Walking through a nanobody interface on TonB

The target is the energy transducer TonB from Pseudomonadota, possibly one domain of the full protein. TonB links the energized inner membrane of Gram-negative bacteria to transporters in the outer membrane.

Target sequence: MRWLRQPNGDDYVRFYPQRAMERDQEGSATVECIVDANGRLSCTIISEDPPGWGFGEATLRIARQFQVAPQTSDGRPTQGGRIRRTIRWQLQ

The binder is a nanobody, a single antibody domain that usually reaches its target through three loops, CDR1, CDR2 and CDR3. Both chains are numbered sequentially from their first residue.

Starting nanobody: EVQLVESGGGLVQPGGSLRLSCAASGRTSSLSTMAWFRQAPGQEREFVAGISVSRGGTLYADSVRGRFTNSRDNSKNTLYLQMNSLRAEDTAVYYCAAAGPGILAIDSDADLYDYWGQGTLVTVSS

Predicted starting complex, target first:
Amino acid sequence: MRWLRQPNGDDYVRFYPQRAMERDQEGSATVECIVDANGRLSCTIISEDPPGWGFGEATLRIARQFQVAPQTSDGRPTQGGRIRRTIRWQLQ
Amino acid sequence: EVQLVESGGGLVQPGGSLRLSCAASGRTSSLSTMAWFRQAPGQEREFVAGISVSRGGTLYADSVRGRFTNSRDNSKNTLYLQMNSLRAEDTAVYYCAAAGPGILAIDSDADLYDYWGQGTLVTVSS
Repeated sequence: MRWLRQPNGDDYVRFYPQRAMERDQEGSATVECIVDANGRLSCTIISEDPPGWGFGEATLRIARQFQVAPQTSDGRPTQGGRIRRTIRWQLQ
Repeated sequence: EVQLVESGGGLVQPGGSLRLSCAASGRTSSLSTMAWFRQAPGQEREFVAGISVSRGGTLYADSVRGRFTNSRDNSKNTLYLQMNSLRAEDTAVYYCAAAGPGILAIDSDADLYDYWGQGTLVTVSS
């Protein structure tokens, strides 16, 4: 998958769930996205661990920064492609 | 200004084990996250395992959880991947990757990572 738009490092700070950051809480989430005709991603939360700290929504926010190219490098459409993405949110 | 060099790849039978190493050199104090990716012929690069440099937290792809262990020797700036119970589908070139400073994540997406090694080939014959 080739990206036309992608997040930067500041987005991981900006989208870190506020309550989790204040409580020194780390966690992970998995989202699954379907590529549309314009290369934009329609994503759903598959899992959060631990639940209740906002890591799923944070991961969705990161995933929504991406836009993939409408064709692969060999010319095939990207529409309908499935992308599974997991983020472990970690403090420094 | 960070260089990553992988080693430890080779030919192994199904069910066998290998340990990969990734030696980091240069401005390694700026690294926040290190990871392993792999790429089989004709496939996209796939996340395998990642580790936080500061806190040691880990993330594994579902396909390797329970079989692979990611670890890091802070004193040697070396990342390890212990691969057990190897299967034919584990055949790939394995790449070490690292992200620069200030990243509050291990991400399964390759675009998080600024630095990449040249790769080491692992072949699991079936």

The poses and the rankings here all come from computation; nobody has measured this binding in the laboratory.

The modelled site combines a target strand (Ile83 to Trp89), the tail after it (Gln90 to Gln92), the N-terminal loop with Met1, Trp3 and Gln6, and a helix presenting Gly9, Tyr12 and Val13. It offers an exposed strand backbone, aromatic surfaces, a positive charge at Arg85 and negative charges at Asp24 and Glu26. In the starting pose, binder CDR3 residues Ile106 and Ser108 pair backbone to backbone with target Arg88 and Thr86. Binder Asp107 and Asp109 form salt bridges with target Arg85, while binder Arg55, in CDR2, does so with target Asp24 and Glu26.

Each variant below is compared with the running best, which changes only when a variant is predicted to be better.

1. The first variant joins two neighbouring CDR2 swaps, p.Ser54Lys + p.Arg55Gln. It underperforms the starting design in silico, so the start remains the running best. Arg55 had bridged target Asp24 and Glu26 and bonded to the backbone of Leu91. Gln55 keeps only that last bond, and Lys54 merely grazes Gln92. Losing the positive charge opposite two acids probably hurts, though the pair cannot be separated.

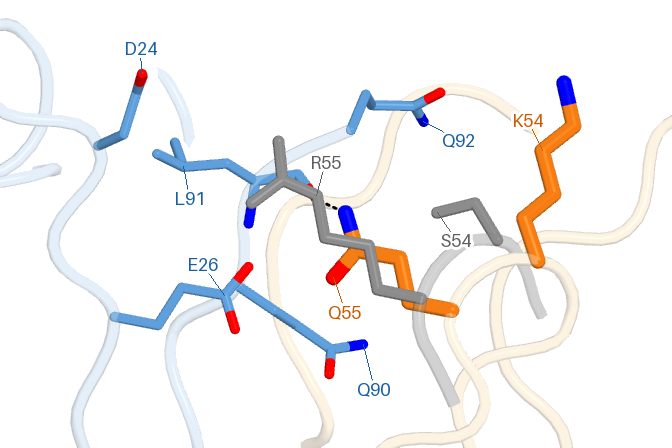
Close-up of p.Ser54Lys + p.Arg55Gln near target Asp24, Glu26 and Leu91, with the old side chains gray, the new ones orange and the target's residues blue. Each close-up shows one of several predicted models, with close polar atoms joined by dashes; the text goes by what most predictions agree on, which may be fewer bonds.

2. Next comes p.Leu104Arg, in CDR3. Predicted affinity is essentially unchanged, and the swap is not carried forward. Leu104 touches target Tyr12, Val13, Tyr16 and Gln92, and its backbone pairs with that of Gln90. Arg104 keeps every one of these contacts. Perhaps the long arginine chain covers the same surface while its charge finds no partner.

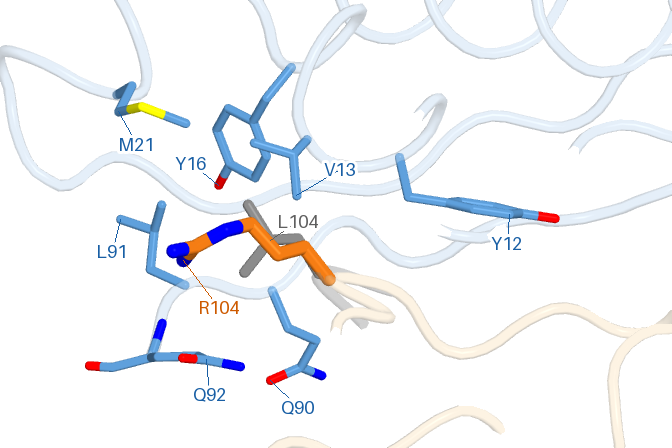
Close-up of p.Leu104Arg beside target Tyr12, Val13, Tyr16 and Gln92.

3. One residue earlier in CDR3, the swap is p.Ile103Phe. The modelled interface deteriorates greatly, and the running best stays put. Ile103 rests against target Gly9; Phe103 touches Gly9 and Tyr12 and adds a backbone hydrogen bond to Gln92. Elsewhere, binder Ser52 loses its hydrogen bond to Gln90, and Asp111 loses contact with Gln6. The bulkier ring may disturb its surroundings, but the contacts only partly account for so large a drop.

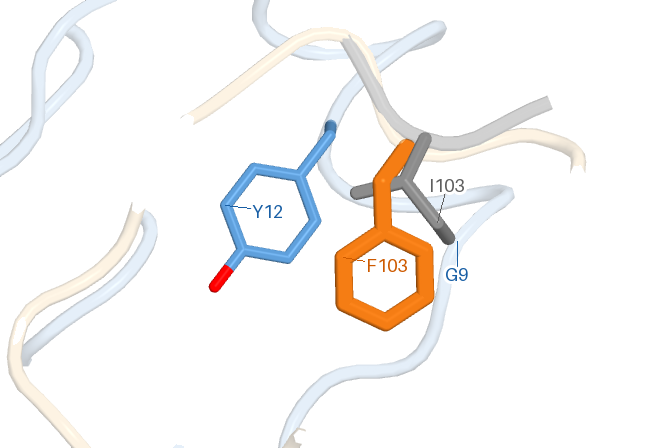
Close-up of p.Ile103Phe beside target Gly9 and Tyr12.

4. This variant pairs a CDR2 swap with a CDR3 swap, p.Arg55Glu + p.Leu104Asp. It is expected to hurt badly and is set aside. The model can no longer place either new side chain reliably against the target, so there are no new contacts to interpret. Glu55 would put a negative charge where Arg55 met Asp24 and Glu26, and like charges repel. That is a plausible cause, but Asp104 arrives at the same time and may share the blame.

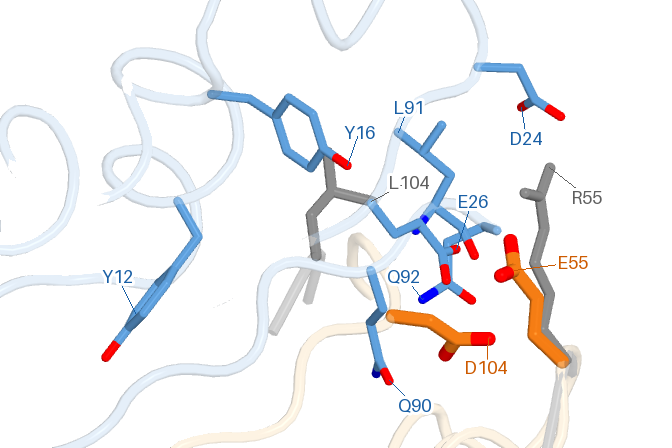
Close-up of p.Arg55Glu + p.Leu104Asp, laid onto the earlier design's pose, near target Asp24, Glu26, Tyr12 and Gln92.

5. Near the end of CDR3, the swap is p.Leu112Glu. Predicted affinity increases, and this variant becomes the running best. Leu112 had touched only target Tyr12. Glu112 hydrogen-bonds to Gln6, lies against Phe66 and forms a salt bridge with Arg85. There are losses too, including the bond from Glu44 to the Met1 backbone and the Arg55 bridge to Glu26. A negative charge meeting Arg85 likely outweighs them.

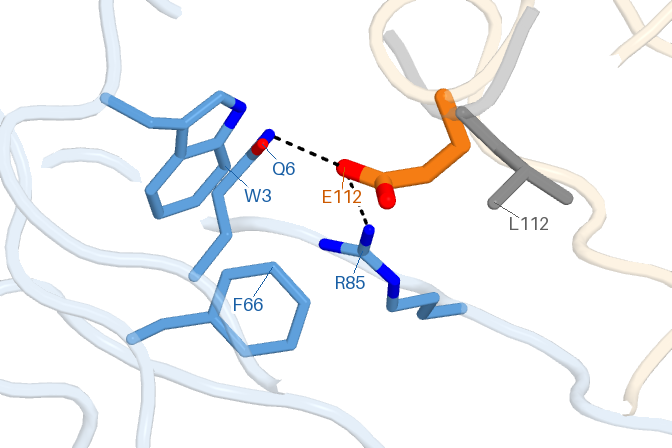
Close-up of p.Leu112Glu near target Gln6, Phe66 and Arg85, with the old binder laid onto the new pose.

6. CDR2 and CDR3 change together in p.Ser52Gly + p.Leu104Arg. The pair outperforms the running best in silico and replaces it. Gly52 gives up the serine's hydrogen bond to target Gln90, and residue 104 loses its contacts with Tyr12 and Gln92 while its backbone still bonds to Gln90. In exchange, CDR1 residues Ser32 and Thr33 both gain hydrogen bonds to Gln90. Removing the serine side chain may let CDR1 approach, but neither swap can be credited alone. The arginine swap was neutral by itself, though in an earlier background.

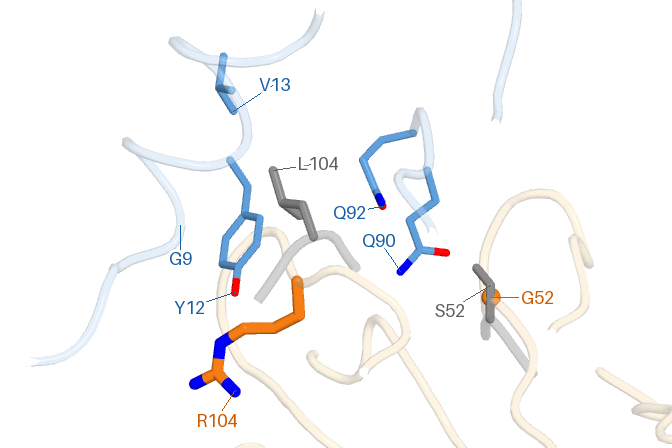
Close-up of p.Ser52Gly + p.Leu104Arg near target Tyr12, Val13, Gln90 and Gln92.

7. In CDR1, the swap is p.Ser29Phe. The computed ranking falls sharply, and the variant is dropped. Neither Ser29 nor Phe29 has a steady target contact. What changes lies nearby: Ser32 loses its backbone bond to target Gln90, and Ile103 loses Val13 and Gln92. The large aromatic ring may shift the loops indirectly, but these contacts do not fully explain the size of the effect.

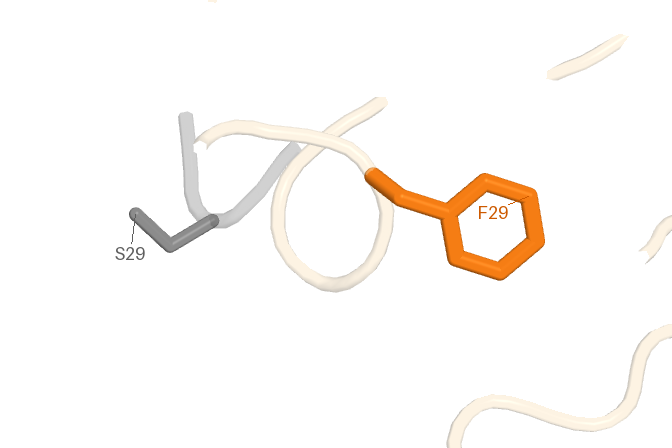
Close-up of p.Ser29Phe, with the old binder laid onto the new pose and no target residue close enough to be drawn.

8. Another CDR2 and CDR3 pair follows, p.Val53Ser + p.Asp111Tyr. It underperforms the running best in silico and goes no further. Val53 had only a marginal contact with target Gln90, which Ser53 loses. Asp111 had hydrogen-bonded to Trp3 and to the backbone of Met1; Tyr111 instead touches Trp3, Gln6 and Phe66 and bonds to Gln6. Glu112 meanwhile loses Gln6 and Phe66. The tyrosine may be taking over surface that Glu112 was using, although Ser53 could also contribute.

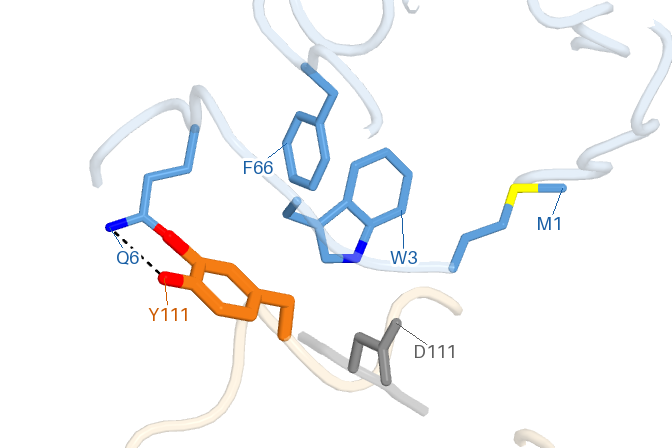
Close-up of p.Asp111Tyr, from the variant that also carries p.Val53Ser, near target Met1, Trp3, Gln6 and Phe66.

9. The swap p.Glu112Leu returns position 112 to its starting residue, now in a changed background. Predicted affinity decreases, so Glu112 stays. Leu112 touches target Tyr12 but loses the bond to Gln6, the contact with Phe66 and the salt bridge with Arg85. An uncharged side chain cannot replace that charge pairing, which probably explains the decline.

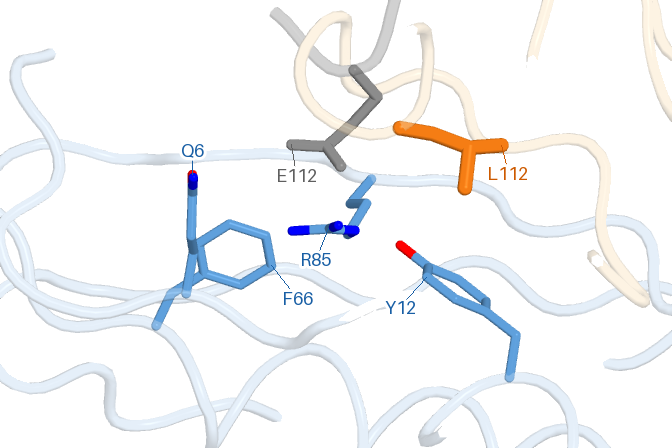
Close-up of p.Glu112Leu near target Gln6, Tyr12, Phe66 and Arg85.

10. CDR2 position 55 changes again, with p.Arg55Pro. This is expected to hurt severely, and the running best is unchanged. Arg55 bridges target Asp24 and lies against Leu91. Pro55 touches Leu91 and Gln92, but has no charge to offer the acid. Ser32 and Thr33 also lose their bonds to Gln90. Loss of the salt bridge is again the likeliest contributor.

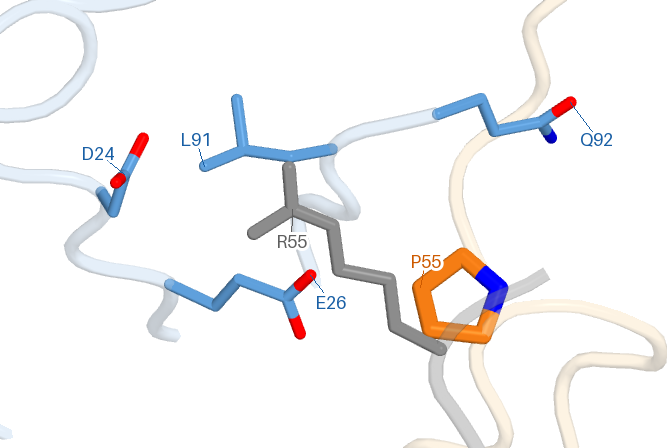
Close-up of p.Arg55Pro near target Asp24, Glu26, Leu91 and Gln92.

11. At the start of CDR3, the swap is p.Ala99Arg. The modelled interface improves, and this variant becomes the running best. Ala99 has no steady target contact, and Arg99 only brushes Tyr12. The larger changes are in its neighbours: Ile103 moves from Val13 and Gln92 to Asn8 and Tyr12, and Arg104 pairs backbone to backbone with Gln90. Ser32 loses its bond to Gln90. The benefit may therefore be indirect; the contacts do not settle it.

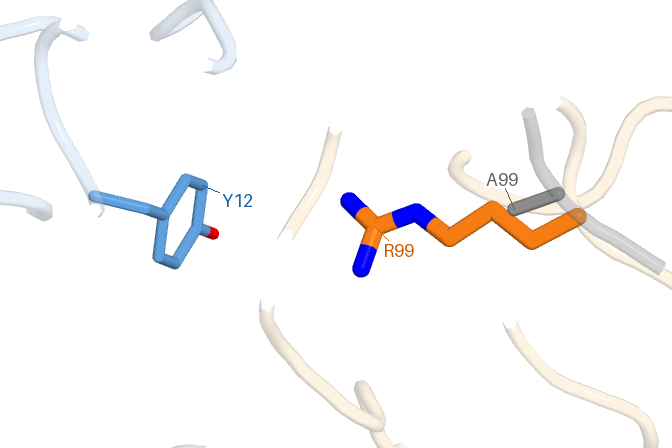
Close-up of p.Ala99Arg beside target Tyr12.

12. Late CDR3 is altered by p.Asp111Trp. In silico it falls far short of the running best and is not kept. Trp111 still hydrogen-bonds to the backbone of target Met1 and touches Met1 and Trp3, but the bond to Trp3 is gone. Ile103 also loses Asn8. Extra aromatic surface apparently does not make up for losing the small, charged aspartate.

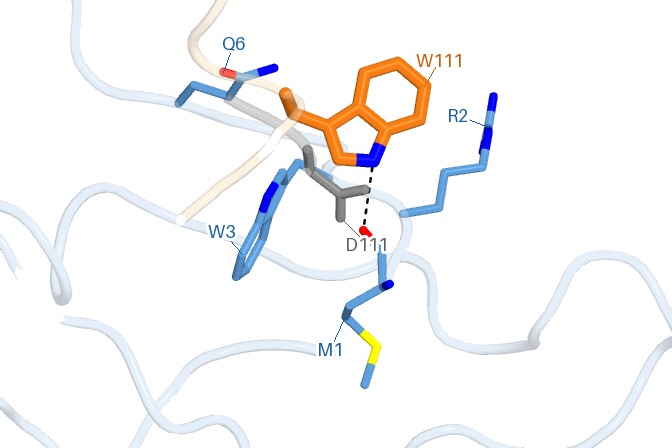
Close-up of p.Asp111Trp near target Met1, Trp3 and Gln6.

13. Position 104 is revisited with p.Arg104Val. The predicted ranking barely moves, and Arg104 is retained. Both residues bond to target Gln90 through their backbone and touch Gln92; Val104 also touches Gln90. The backbone bond probably matters more here than the type of side chain.

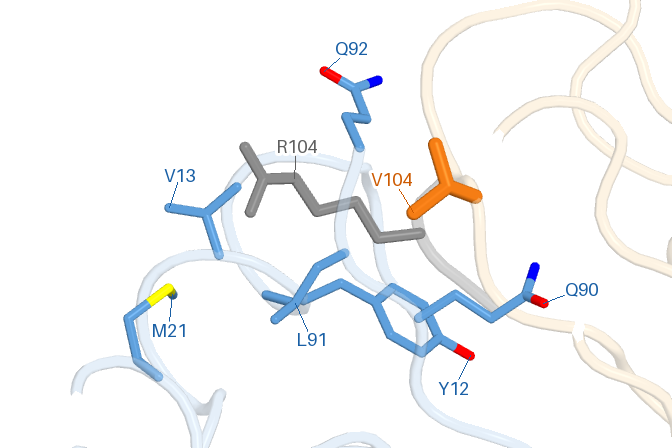
Close-up of p.Arg104Val near target Gln90 and Gln92.

14. In the middle of CDR3, the swap is p.Ala105Ile. Predicted affinity decreases markedly, and the swap is discarded. Ala105 sits against target Tyr12, and Ile105 reaches both Tyr12 and Ile87. Yet Asp111 loses its bond to and contact with Trp3, and Ile103 loses Asn8. The added bulk may push the loop away from its better placement.

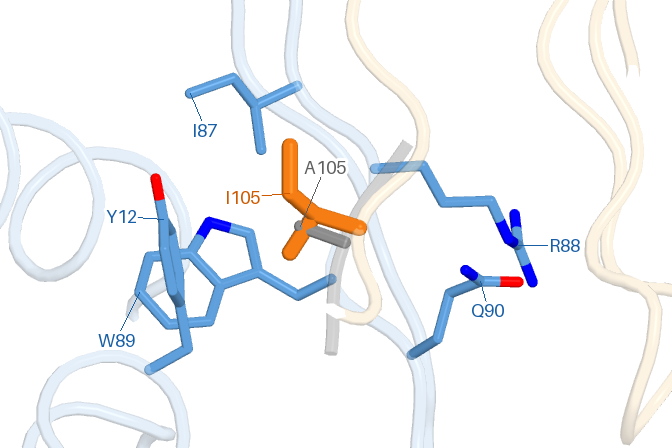
Close-up of p.Ala105Ile near target Tyr12 and Ile87.

15. Position 111 changes once more, to p.Asp111Ile. The modelled interface is much poorer, and Asp111 remains. Ile111 still touches target Trp3 but loses the hydrogen bonds to Trp3 and to the Met1 backbone. A purely hydrophobic side chain cannot form them, which likely contributes.

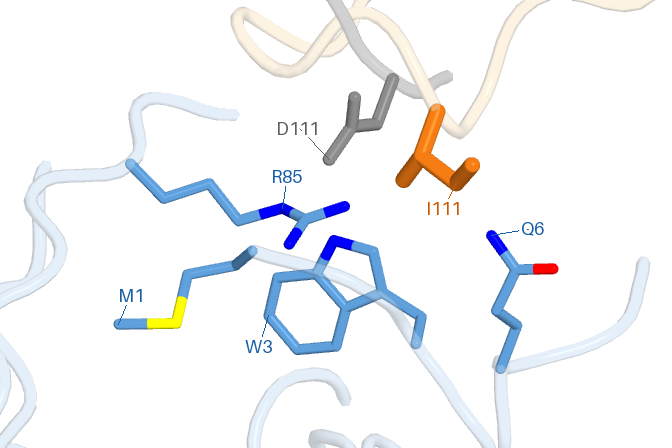
Close-up of p.Asp111Ile near target Met1, Trp3 and Gln6.

16. The last variant, p.Gly52Ser + p.Glu112Leu, restores two starting residues. It is predicted to be far worse than the running best. Ser52 still hydrogen-bonds to target Gln90, but Leu112 keeps only nonpolar contact, with Trp3 and Phe66, and loses Gln6 and the Arg85 bridge. Losing that bridge is a likely factor, though the part played by Ser52 is not isolated.

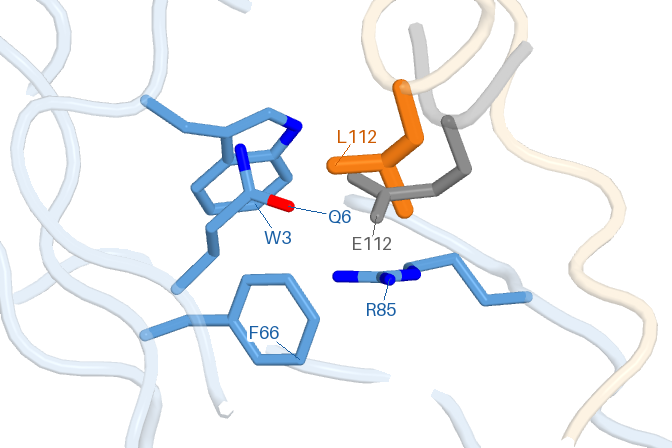
Close-up of p.Glu112Leu, from the variant that also carries p.Gly52Ser, near target Trp3, Gln6, Phe66 and Arg85.

The overall best is therefore the p.Ala99Arg variant, which differs from the start by p.Ser52Gly + p.Ala99Arg + p.Leu104Arg + p.Leu112Glu. It is predicted to be far better than the starting design.

Final nanobody: EVQLVESGGGLVQPGGSLRLSCAASGRTSSLSTMAWFRQAPGQEREFVAGIGVSRGGTLYADSVRGRFTNSRDNSKNTLYLQMNSLRAEDTAVYYCAARGPGIRAIDSDADEYDYWGQGTLVTVSS

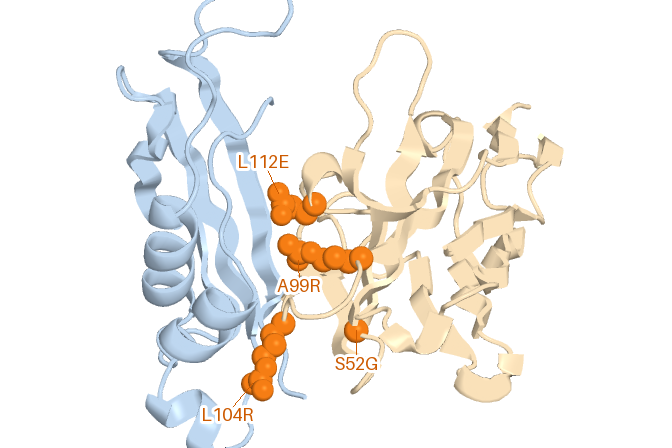
The whole final complex, with the target pale blue, the binder pale orange, and the side chains that differ from the start shown as orange spheres.

What this target wants from a binder, as far as the predictions favor, is charge in the right places around a strand-like CDR3. The backbones of binder Ile106 and Ser108 line up with target Arg88 and Thr86, and Arg104 adds a backbone pairing with Gln90. Position 104 accepts leucine, arginine or valine about equally when changed alone; aspartate was seen only beside a second swap in a failed variant.

Position 55 favors a positive side chain facing Asp24 and Glu26: glutamine, glutamate and proline all accompany losses, though only proline was tested alone. Position 112 favors a negative one that can reach Arg85 and Gln6. Binder Asp107 and Asp109 also meet Arg85, but neither was varied. Position 111 favors aspartate beside Met1 and Trp3; tryptophan and isoleucine did much worse, and tyrosine did worse alongside a second swap.

Bulk is best avoided at positions 29 and 105, and phenylalanine at 103. Glycine at 52 looks compatible, but its own effect was never isolated. Arginine at 99 is favored for reasons the contacts leave open. The broader lesson is that a new contact is not automatically a gain: several swaps added touching surface while predicted affinity fell.